Engineer: What is the most distinctive residue at this site on the bacteriophage lambda NinG protein?

Analyst: A loop glycine, whose lack of a side chain leaves the target's backbone open to approach. All structures and binding effects here come from computation, not measurement.

Engineer: The target sequence is: MSTNKLKSRLDTVFAMFVRLRDALPGGAFKCISCGRLLPFEQSDCGHYINRQHMATRFNEKNCNAQCRKCNRFDEGNIQGYRRGLIAKYGEPTVLMLEAMKNQINKISDFEYRAMIDYYRKEVKRLKKEKLIR

The starting nanobody is: QVQLVESGGGSVQPGESLRLSCQASGRLSDIFLVAWYRQAPGKQRELVARIFDDGDTAYGDSAWGRFTISRDNTRNTVYLQMTSLNVEDTAVYYCNGLRDVYDGDLRVVEYWGRGTQVTVSS

Co-folded model of the target and the binder:
């Protein structure tokens, strides 16, 4: 399997992991940027630092559950996202993410496969615990 | 403040049925999600079933096919109808609710009832 196909597979499973991690038991979530309580099915995996930046693309703190309105129609609601991240992780973490975006991060095929396996297991566990299909 | 009060617990024999009620002191329609949890002695609390404000439901593996969650907004009550009860269903059952509250900012608020005991013994 090519490195680009491994990256795409990791994108899919990582996005599901982020949405499930941030889901509340029973299948609700709170949008990181606007704070709305919504059904899990209406969540996206929103990137604070744009997903084109490999240093943060698979960073668990850079990626949070975000509603479709904020992510797709309000250009990510970057101001609300930053406030949500500060509330969740503190401003030093947010400053670190902002500083990381220009770093080079090359992920080996071995690392991609390890992350894919790890997040698949986490997705299965979280779906069962939170009653999410 | 919303209060959730459970009722309908009791002692029954295997194979029998019980209906639990969770009554909200405020408008149930303002509560986005209501869930039933249970906790048996020595075990972790388990999510049994939940219902959204639009009526969508989900069930844990232990409840599927035997329990039904429903809501009646006119009575401000969520029900858990339990059938084909067995000894492993013995637990304290808790009602849980989630809602948004706007107070200059959106906040998610969680409510818990005090629980009702269900005992299944022969």
């Amino acid at each position: 399997m090519s490195t680009n196909k491994l990256k795409s597979r990791l994108d899919t499973v990582f996005a599901m992991f982020v949405r499930l991690r941030d889901a509340l038991p029973g299948g609700a979530f709170k949008c990181i940027s606007c704070g709305r309580l919504l059904p899990f099915e209406q969540s996206d995996c929103g990137h604070y630092i744009n997903r084109q930046h490999m240093a943060t693309r698979f960073n668990e703190k850079n990626c949070n559950a975000q509603c479709r309105k904020c992510n797709r129609f309000d250009e990510g609601n970057i101001q609300g996202y930053r406030r949500g991240l500060i509330a969740k992780y503190g401003e030093p973490t947010v400053l670190m993410l902002e500083a990381m975006k220009n770093q080079i991060n090359k992920i080996s095929d071995f690392e991609y496969r390890a992350m894919i396996d790890y997040y698949r297991k986490e997705v299965k566990r979280l779906k069962k615990e939170k009653l999410i299909r | 403040q919303v209060q959730l009060v459970e009722s309908g617990g009791g002692s029954v024999q295997p194979g029998e049925s019980l209906r639990l009620s969770c009554q909200a002191s405020g408008r149930l329609s303002d509560i986005f999600l209501v869930a039933w949890y249970r906790q048996a002695p020595g075990k972790q609390r388990e999510l049994v079933a939940r219902i959204f404000d639009d009526g969508d439901t989900a069930y844990g593996d232990s409840a599927w096919g035997r329990f039904t969650i429903s809501r009646d907004n006119t009575r401000n009550t969520v029900y858990l109808q339990m059938t084909s009860l067995n000894v492993e269903d013995t637990a304290v059952y808790y009602c849980n609710g989630l809602r948004d509250v706007y107070d200059g900012d959106l906040r998610v608020v969680e409510y818990w009832g005090r629980g009702t005991q269900v005992t299944v013994s022969s």

Numbering runs sequentially along each chain, with no antibody scheme. How do they meet?

Analyst: That glycine, target Gly26, lies against binder Leu33 and Arg50. Nearby, binder Phe32 covers a hydrophobic patch around target Leu37, and framework Leu47 rests on target Pro25 and Leu131. Each variant is compared with the baseline, the best design so far.

Engineer: Take L106Y and V108Q in CDR3. Leu106 lies against target Gly35 and Arg36, and Val108 against Lys30 and Leu37. Is weaker binding predicted?

Analyst: Yes, far weaker binding is predicted, with no reliable pose. Both replacements add polarity and size, which may suit this strand surface poorly.

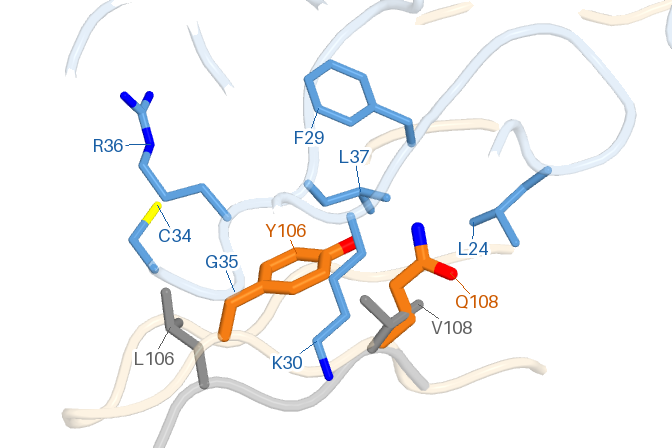
L106Y and V108Q overlaid on the baseline pose near target Lys30 and Gly35 to Leu37, with old side chains gray, new ones orange and target residues blue. The close-ups each come from a single predicted structure, whose polar contacts are dashed; only those that persist from model to model count as bonds in the text.

Engineer: Do L33V, F52Y, Y59M and L98S destabilize the association? Leu33 meets target Gly26, CDR2's Phe52 meets Gly27 and Pro39, Tyr59 grazes Leu131, and Leu98 meets Leu24.

Analyst: Yes, the modelled association is much less stable, and its geometry is uncertain. Serine may leave target Leu24 uncovered, but no single replacement can be blamed.

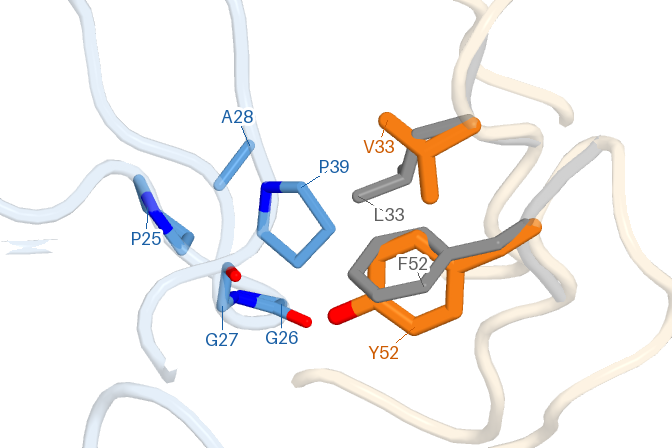
F52Y and L33V on the baseline pose, by target Pro25 to Ala28 and Pro39.

Engineer: L33I and Y59D alter the residues at target Gly26 and Leu131. Is binding up, down or flat?

Analyst: Sharply down in the prediction, without a dependable pose. Isoleucine branches close to the backbone and might crowd the target loop, while aspartate puts charge near a leucine.

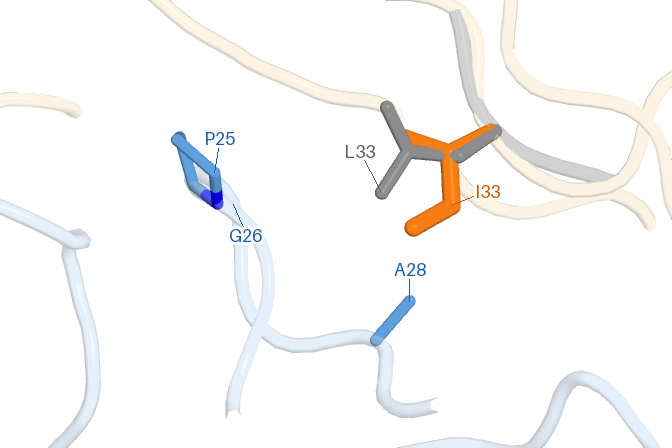
L33I on the baseline pose, beside target Pro25, Gly26 and Ala28.

Engineer: With F52L and D100N, is poorer binding expected? Phe52 covers target Gly27 and Pro39, while Asp100 touches Leu37 and hydrogen-bonds to its backbone.

Analyst: Yes, much poorer binding is expected, and no arrangement is convincing. The variant gives up a flat ring and a negative charge, and either could matter.

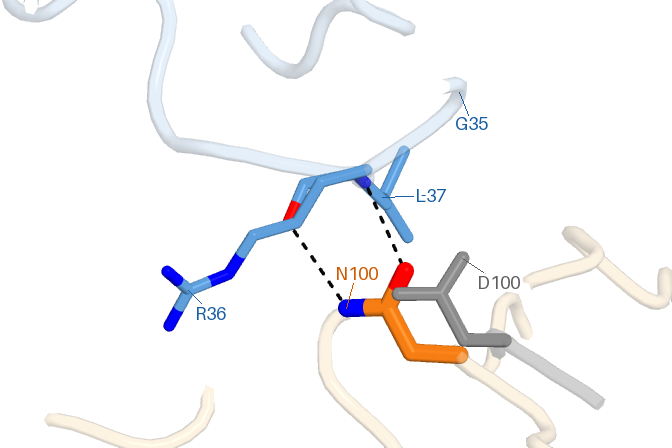
D100N beside target Gly35, Arg36 and Leu37.

Engineer: Do F32Y, L33I, Y59N and L98A loosen the complex? Phe32 in CDR1 covers target Ala28, Leu37, Leu38 and Pro39; the others reach Gly26, Leu131 (faintly) and Leu24.

Analyst: Yes, greatly, according to the model, which leaves the pose unresolved. Burying a tyrosine hydroxyl in that hydrophobic patch could be costly, as could shortening Leu98.

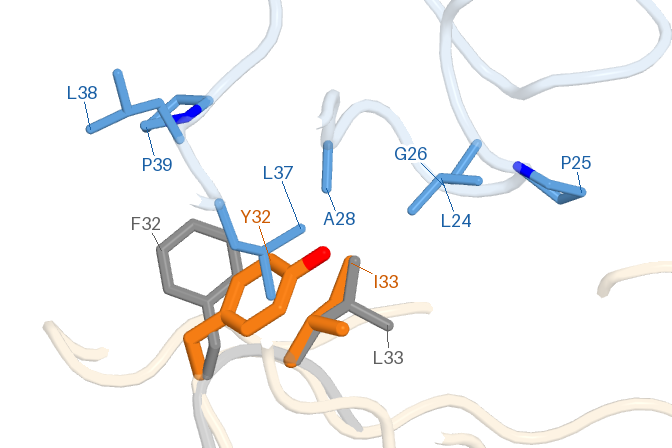
F32Y and L33I on the baseline pose, near target Gly26, Ala28 and Leu37 to Pro39.

Engineer: Which way does binding go after R50V, Y59D, L98F and D100G? Arg50 and Asp100 hydrogen-bond to the target backbone at Gly26 and Leu37, Tyr59 brushes Leu131, and Leu98 contacts Leu24.

Analyst: Predicted binding drops steeply, with no trustworthy placement. Valine and glycine cannot make those side-chain hydrogen bonds, a plausible part of the loss.

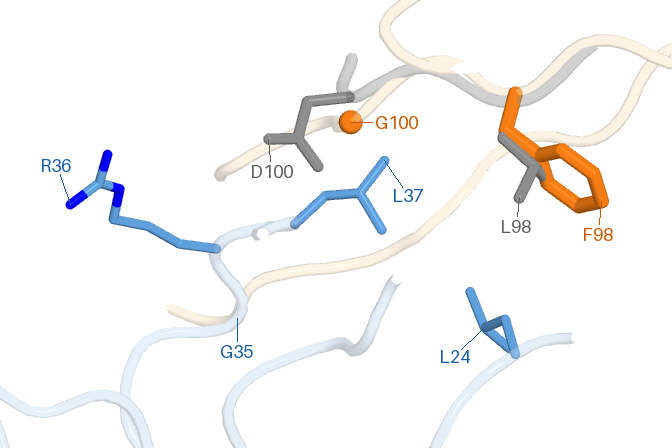
D100G and L98F on the baseline pose, near target Leu24 and Leu37.

Engineer: Would L33I with L106F be predicted to bind less well? These leucines sit on target Gly26 and on Gly35 and Arg36, respectively.

Analyst: Yes, far less well in the model, and the pose is doubtful. Both positions stay hydrophobic, so shape is the likelier problem.

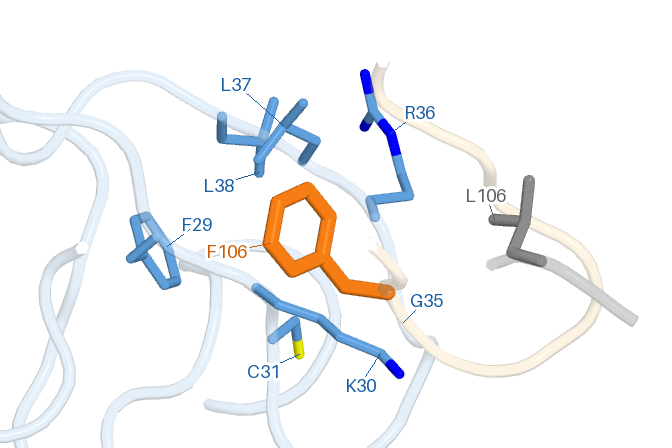
L106F on the baseline pose, near target Lys30 and Gly35 to Leu38.

Engineer: Ala58 and Tyr59 in CDR2 only skim target Leu131. Do A58K and Y59L make the association less stable?

Analyst: Yes, computed stability falls heavily, and no clear pose emerges. Such marginal contacts do not explain it.

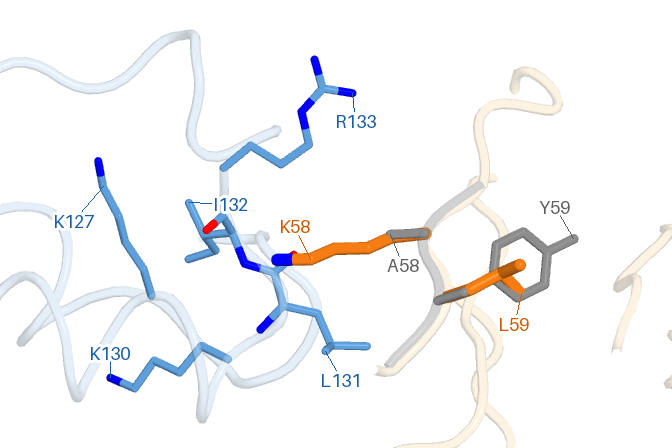
A58K and Y59L on the baseline pose, near target Lys130, Leu131 and Arg133.

Engineer: Consider F32L, R50M, F52K and L106F. Phe32 covers the target's Leu37 patch, Arg50 bonds to Gly26, Phe52 meets Gly27 and Pro39, and Leu106 meets Gly35 and Arg36. Up, down or flat?

Analyst: Predicted binding is far down, with the placement uncertain. Losing both aromatic rings and arginine's hydrogen bond probably strips away much of the fit.

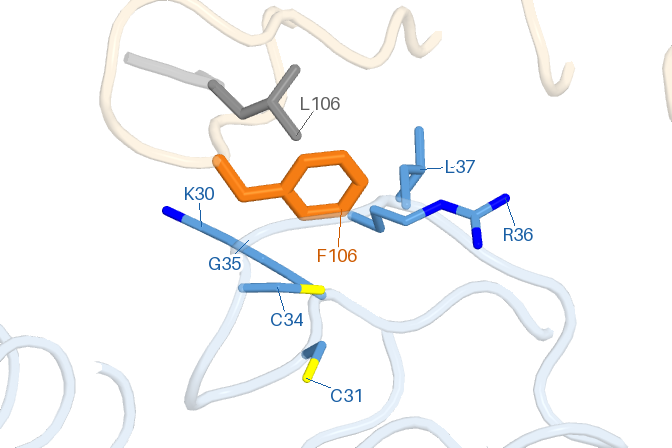
L106F on the baseline pose, beside target Lys30, Gly35 and Arg36.

Engineer: L33E and L98T replace the leucines on target Gly26 and Leu24. Is weaker binding expected?

Analyst: Yes, much weaker binding is predicted, with no credible pose. Glutamate may be repelled by backbone carbonyls, and threonine offers less hydrophobic surface.

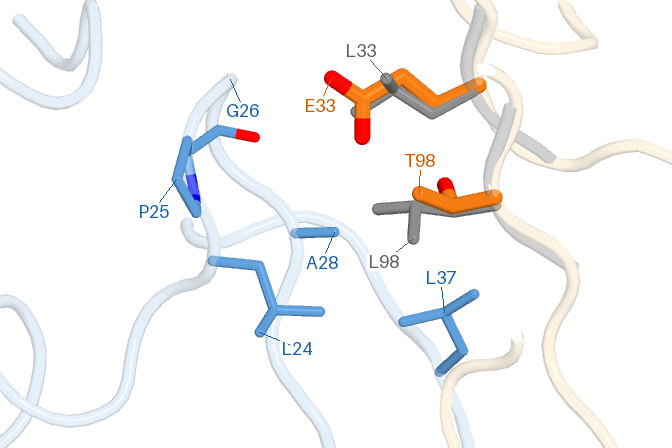
L33E and L98T on the baseline pose, by target Leu24 to Gly26.

Engineer: Do F52M and D103S destabilize the complex? Phe52 contacts target Gly27 and Pro39; Asp103 in CDR3 has no lasting contact.

Analyst: No, the predicted complex is more stable, and this becomes the baseline. Met52 keeps only Gly27, and Ser103 makes no steady contact. However, binder Asp100 gains a salt bridge to target Lys30, and Leu106 reaches Ile32. Removing a charge may let CDR3 settle differently, though neither replacement is isolated.

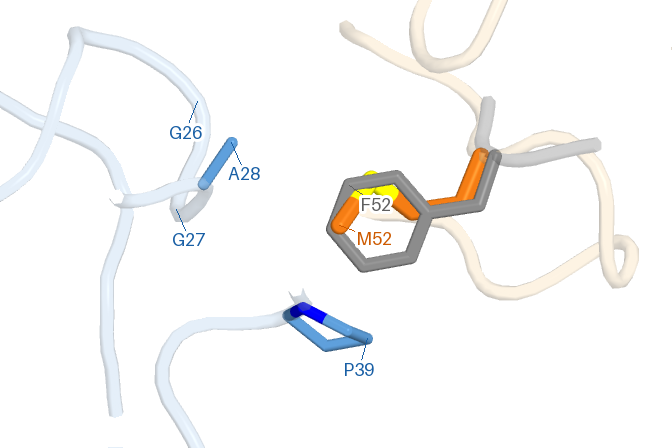
F52M beside target Gly26, Gly27, Ala28 and Pro39.

Engineer: What is the direction for L33Q with M52F? Leu33 rests on target Gly26, and Met52 on Gly27.

Analyst: Up in the prediction, and both are carried forward. Gln33 hydrogen-bonds to the backbone of target Pro25, while the restored Phe52 covers Gly27, Ala28 and Pro39. A neutral amide can donate to an exposed carbonyl, and the ring spreads further than methionine, so both may help.

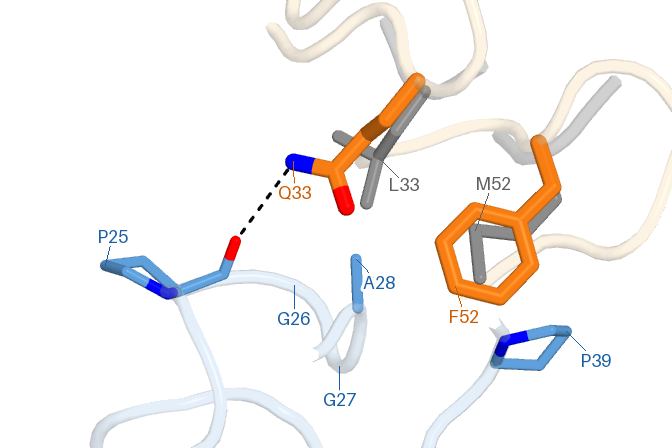
M52F and L33Q by target Pro25 to Ala28 and Pro39.

Engineer: Would F52Y, Y59H, S103V and L106M weaken predicted binding? Phe52 covers target Gly27, Ala28 and Pro39, and Leu106 now meets Ile32 and Lys88. Tyr59 grazes Leu131, and Ser103 grazes Cys34 and Gly35.

Analyst: Yes, a large loss is predicted, without a reliable pose. Tyrosine's hydroxyl might disturb the fit at position 52, but the cause is unresolved.

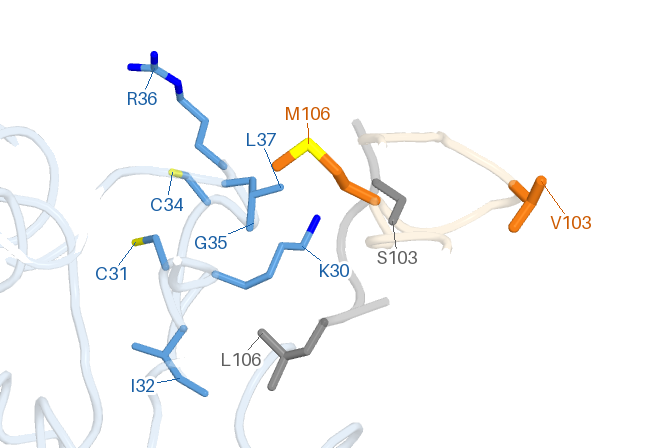
L106M and S103V on the baseline pose, near target Ile32, Cys34 and Gly35.

Engineer: Gln33 bonds to target Pro25, and Asp105 lightly touches Lys30 and Gly35. Do Q33W and D105G make the association less stable?

Analyst: Yes, far less stable in the model, with the geometry in doubt. Tryptophan may be too bulky for the target loop, and glycine could make CDR3 floppier.

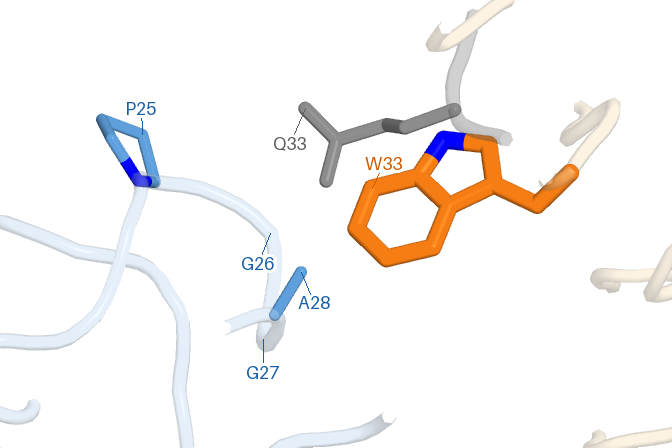
Q33W beside target Pro25 to Ala28.

Engineer: Up, down or flat for D105L and R107S? Asp105 skims target Lys30 and Gly35, and Arg107 hydrogen-bonds to Lys30 through the backbone.

Analyst: Predicted binding is about flat, so the baseline stays. Ser107 keeps that bond, and Leu105 also makes a backbone bond to Lys30. Main-chain bonding needs no particular side chain, which may explain the tolerance.

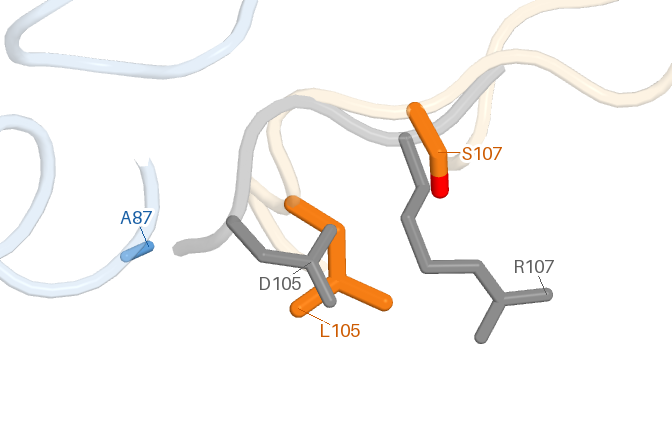
D105L and R107S, with target Ala87.

Engineer: Is L28I with Q33L expected to bind less well? Binder Leu28 has no persistent contact, and Gln33 bonds to target Pro25.

Analyst: Yes, weaker binding is predicted. Ile28 makes no steady contact, and Leu33 rests on Gly26 without the hydrogen bond. A backbone bond to target Lys30 also shifts from binder Val101 to Asp105. This suggests glutamine matters, although L28I could contribute.

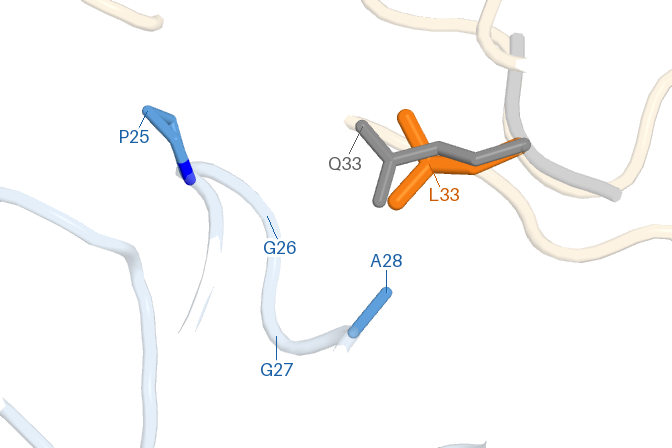
Q33L beside target Pro25 to Ala28.

Engineer: Do Y102S, G104P, D105L and R107S loosen the association? Tyr102 and Gly104 have no steady contacts, Asp105 brushes target Lys30 and Gly35, and Arg107 has its backbone bond to Lys30.

Analyst: No, the computed association is more stable, and all four enter the baseline. Leu105 now lies against Arg83 and Ala87 on a target helix, Leu106 gains Gly84, and Ser107 keeps its bond. Ser102 and Pro104 stay off the target. Since D105L with R107S was flat, these additions apparently make the difference, perhaps by shaping the loop so its leucines reach the helix.

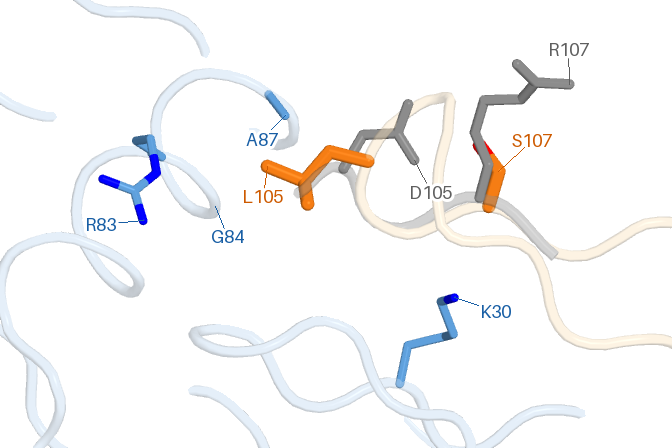
D105L and R107S near target Lys30, Arg83, Gly84 and Ala87.

Engineer: Where does binding go with F32W and F52K? Phe32 covers target Ala28 and Leu37 to Pro39, and Phe52 covers Gly26, Gly27 and Pro39.

Analyst: Steeply down in the prediction, with no convincing pose. Tryptophan may overfill the patch, and lysine trades a flat ring for a flexible, charged chain.

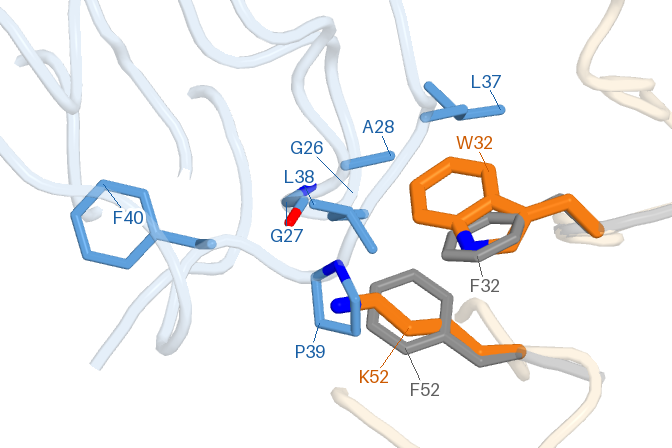
F32W and F52K on the baseline pose, by target Gly26 to Ala28 and Leu37 to Phe40.

Engineer: Which design is best overall?

Analyst: The one carrying L33Q, Y102S, D103S, G104P, D105L and R107S. It is predicted to bind far better than the start, with a confidently modelled interface.

Its sequence is: QVQLVESGGGSVQPGESLRLSCQASGRLSDIFQVAWYRQAPGKQRELVARIFDDGDTAYGDSAWGRFTISRDNTRNTVYLQMTSLNVEDTAVYYCNGLRDVSSPLLSVVEYWGRGTQVTVSS

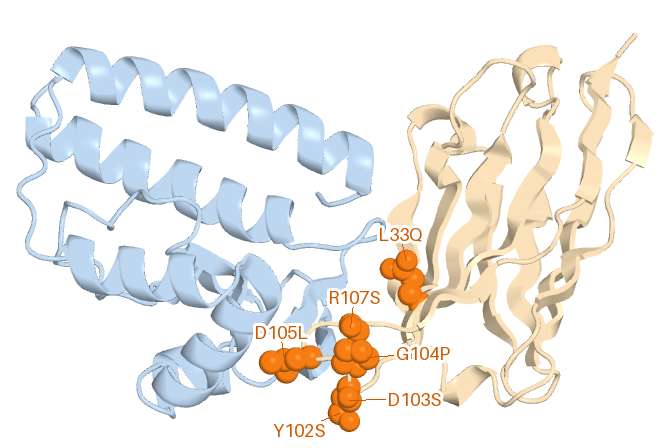
The final complex, with the target pale blue, the binder pale orange and side chains that differ from the start as orange spheres.

Engineer: So what does this target want from a binder?

Analyst: The predictions favor phenylalanine at binder positions 32 and 52, over the target's Leu37 patch and glycine loop, though methionine at 52 appears tolerated. They favor hydrogen-bond donors, Gln33 and Arg50, facing the backbone of target Pro25 and Gly26, and an acidic Asp100 pairing with Lys30 and bonding to the Leu37 backbone.

Aliphatic side chains complete the modelled interface: Leu47 on target Pro25 and Leu131, Leu98 and Val108 around Leu24, and Leu105 and Leu106 against the helix. Binder Val101 and Ser107 hold target Lys30 through backbone bonds, and Ser102, Ser103 and Pro104 may help through loop shape.

The predictions disfavor variants with bulky, beta-branched or acidic residues at 33, aromatics at 106, tyrosine or lysine at 52, or replacements at 32, 50, 59, 98, 100 or 108. All of these came with other changes, so each warning is tentative.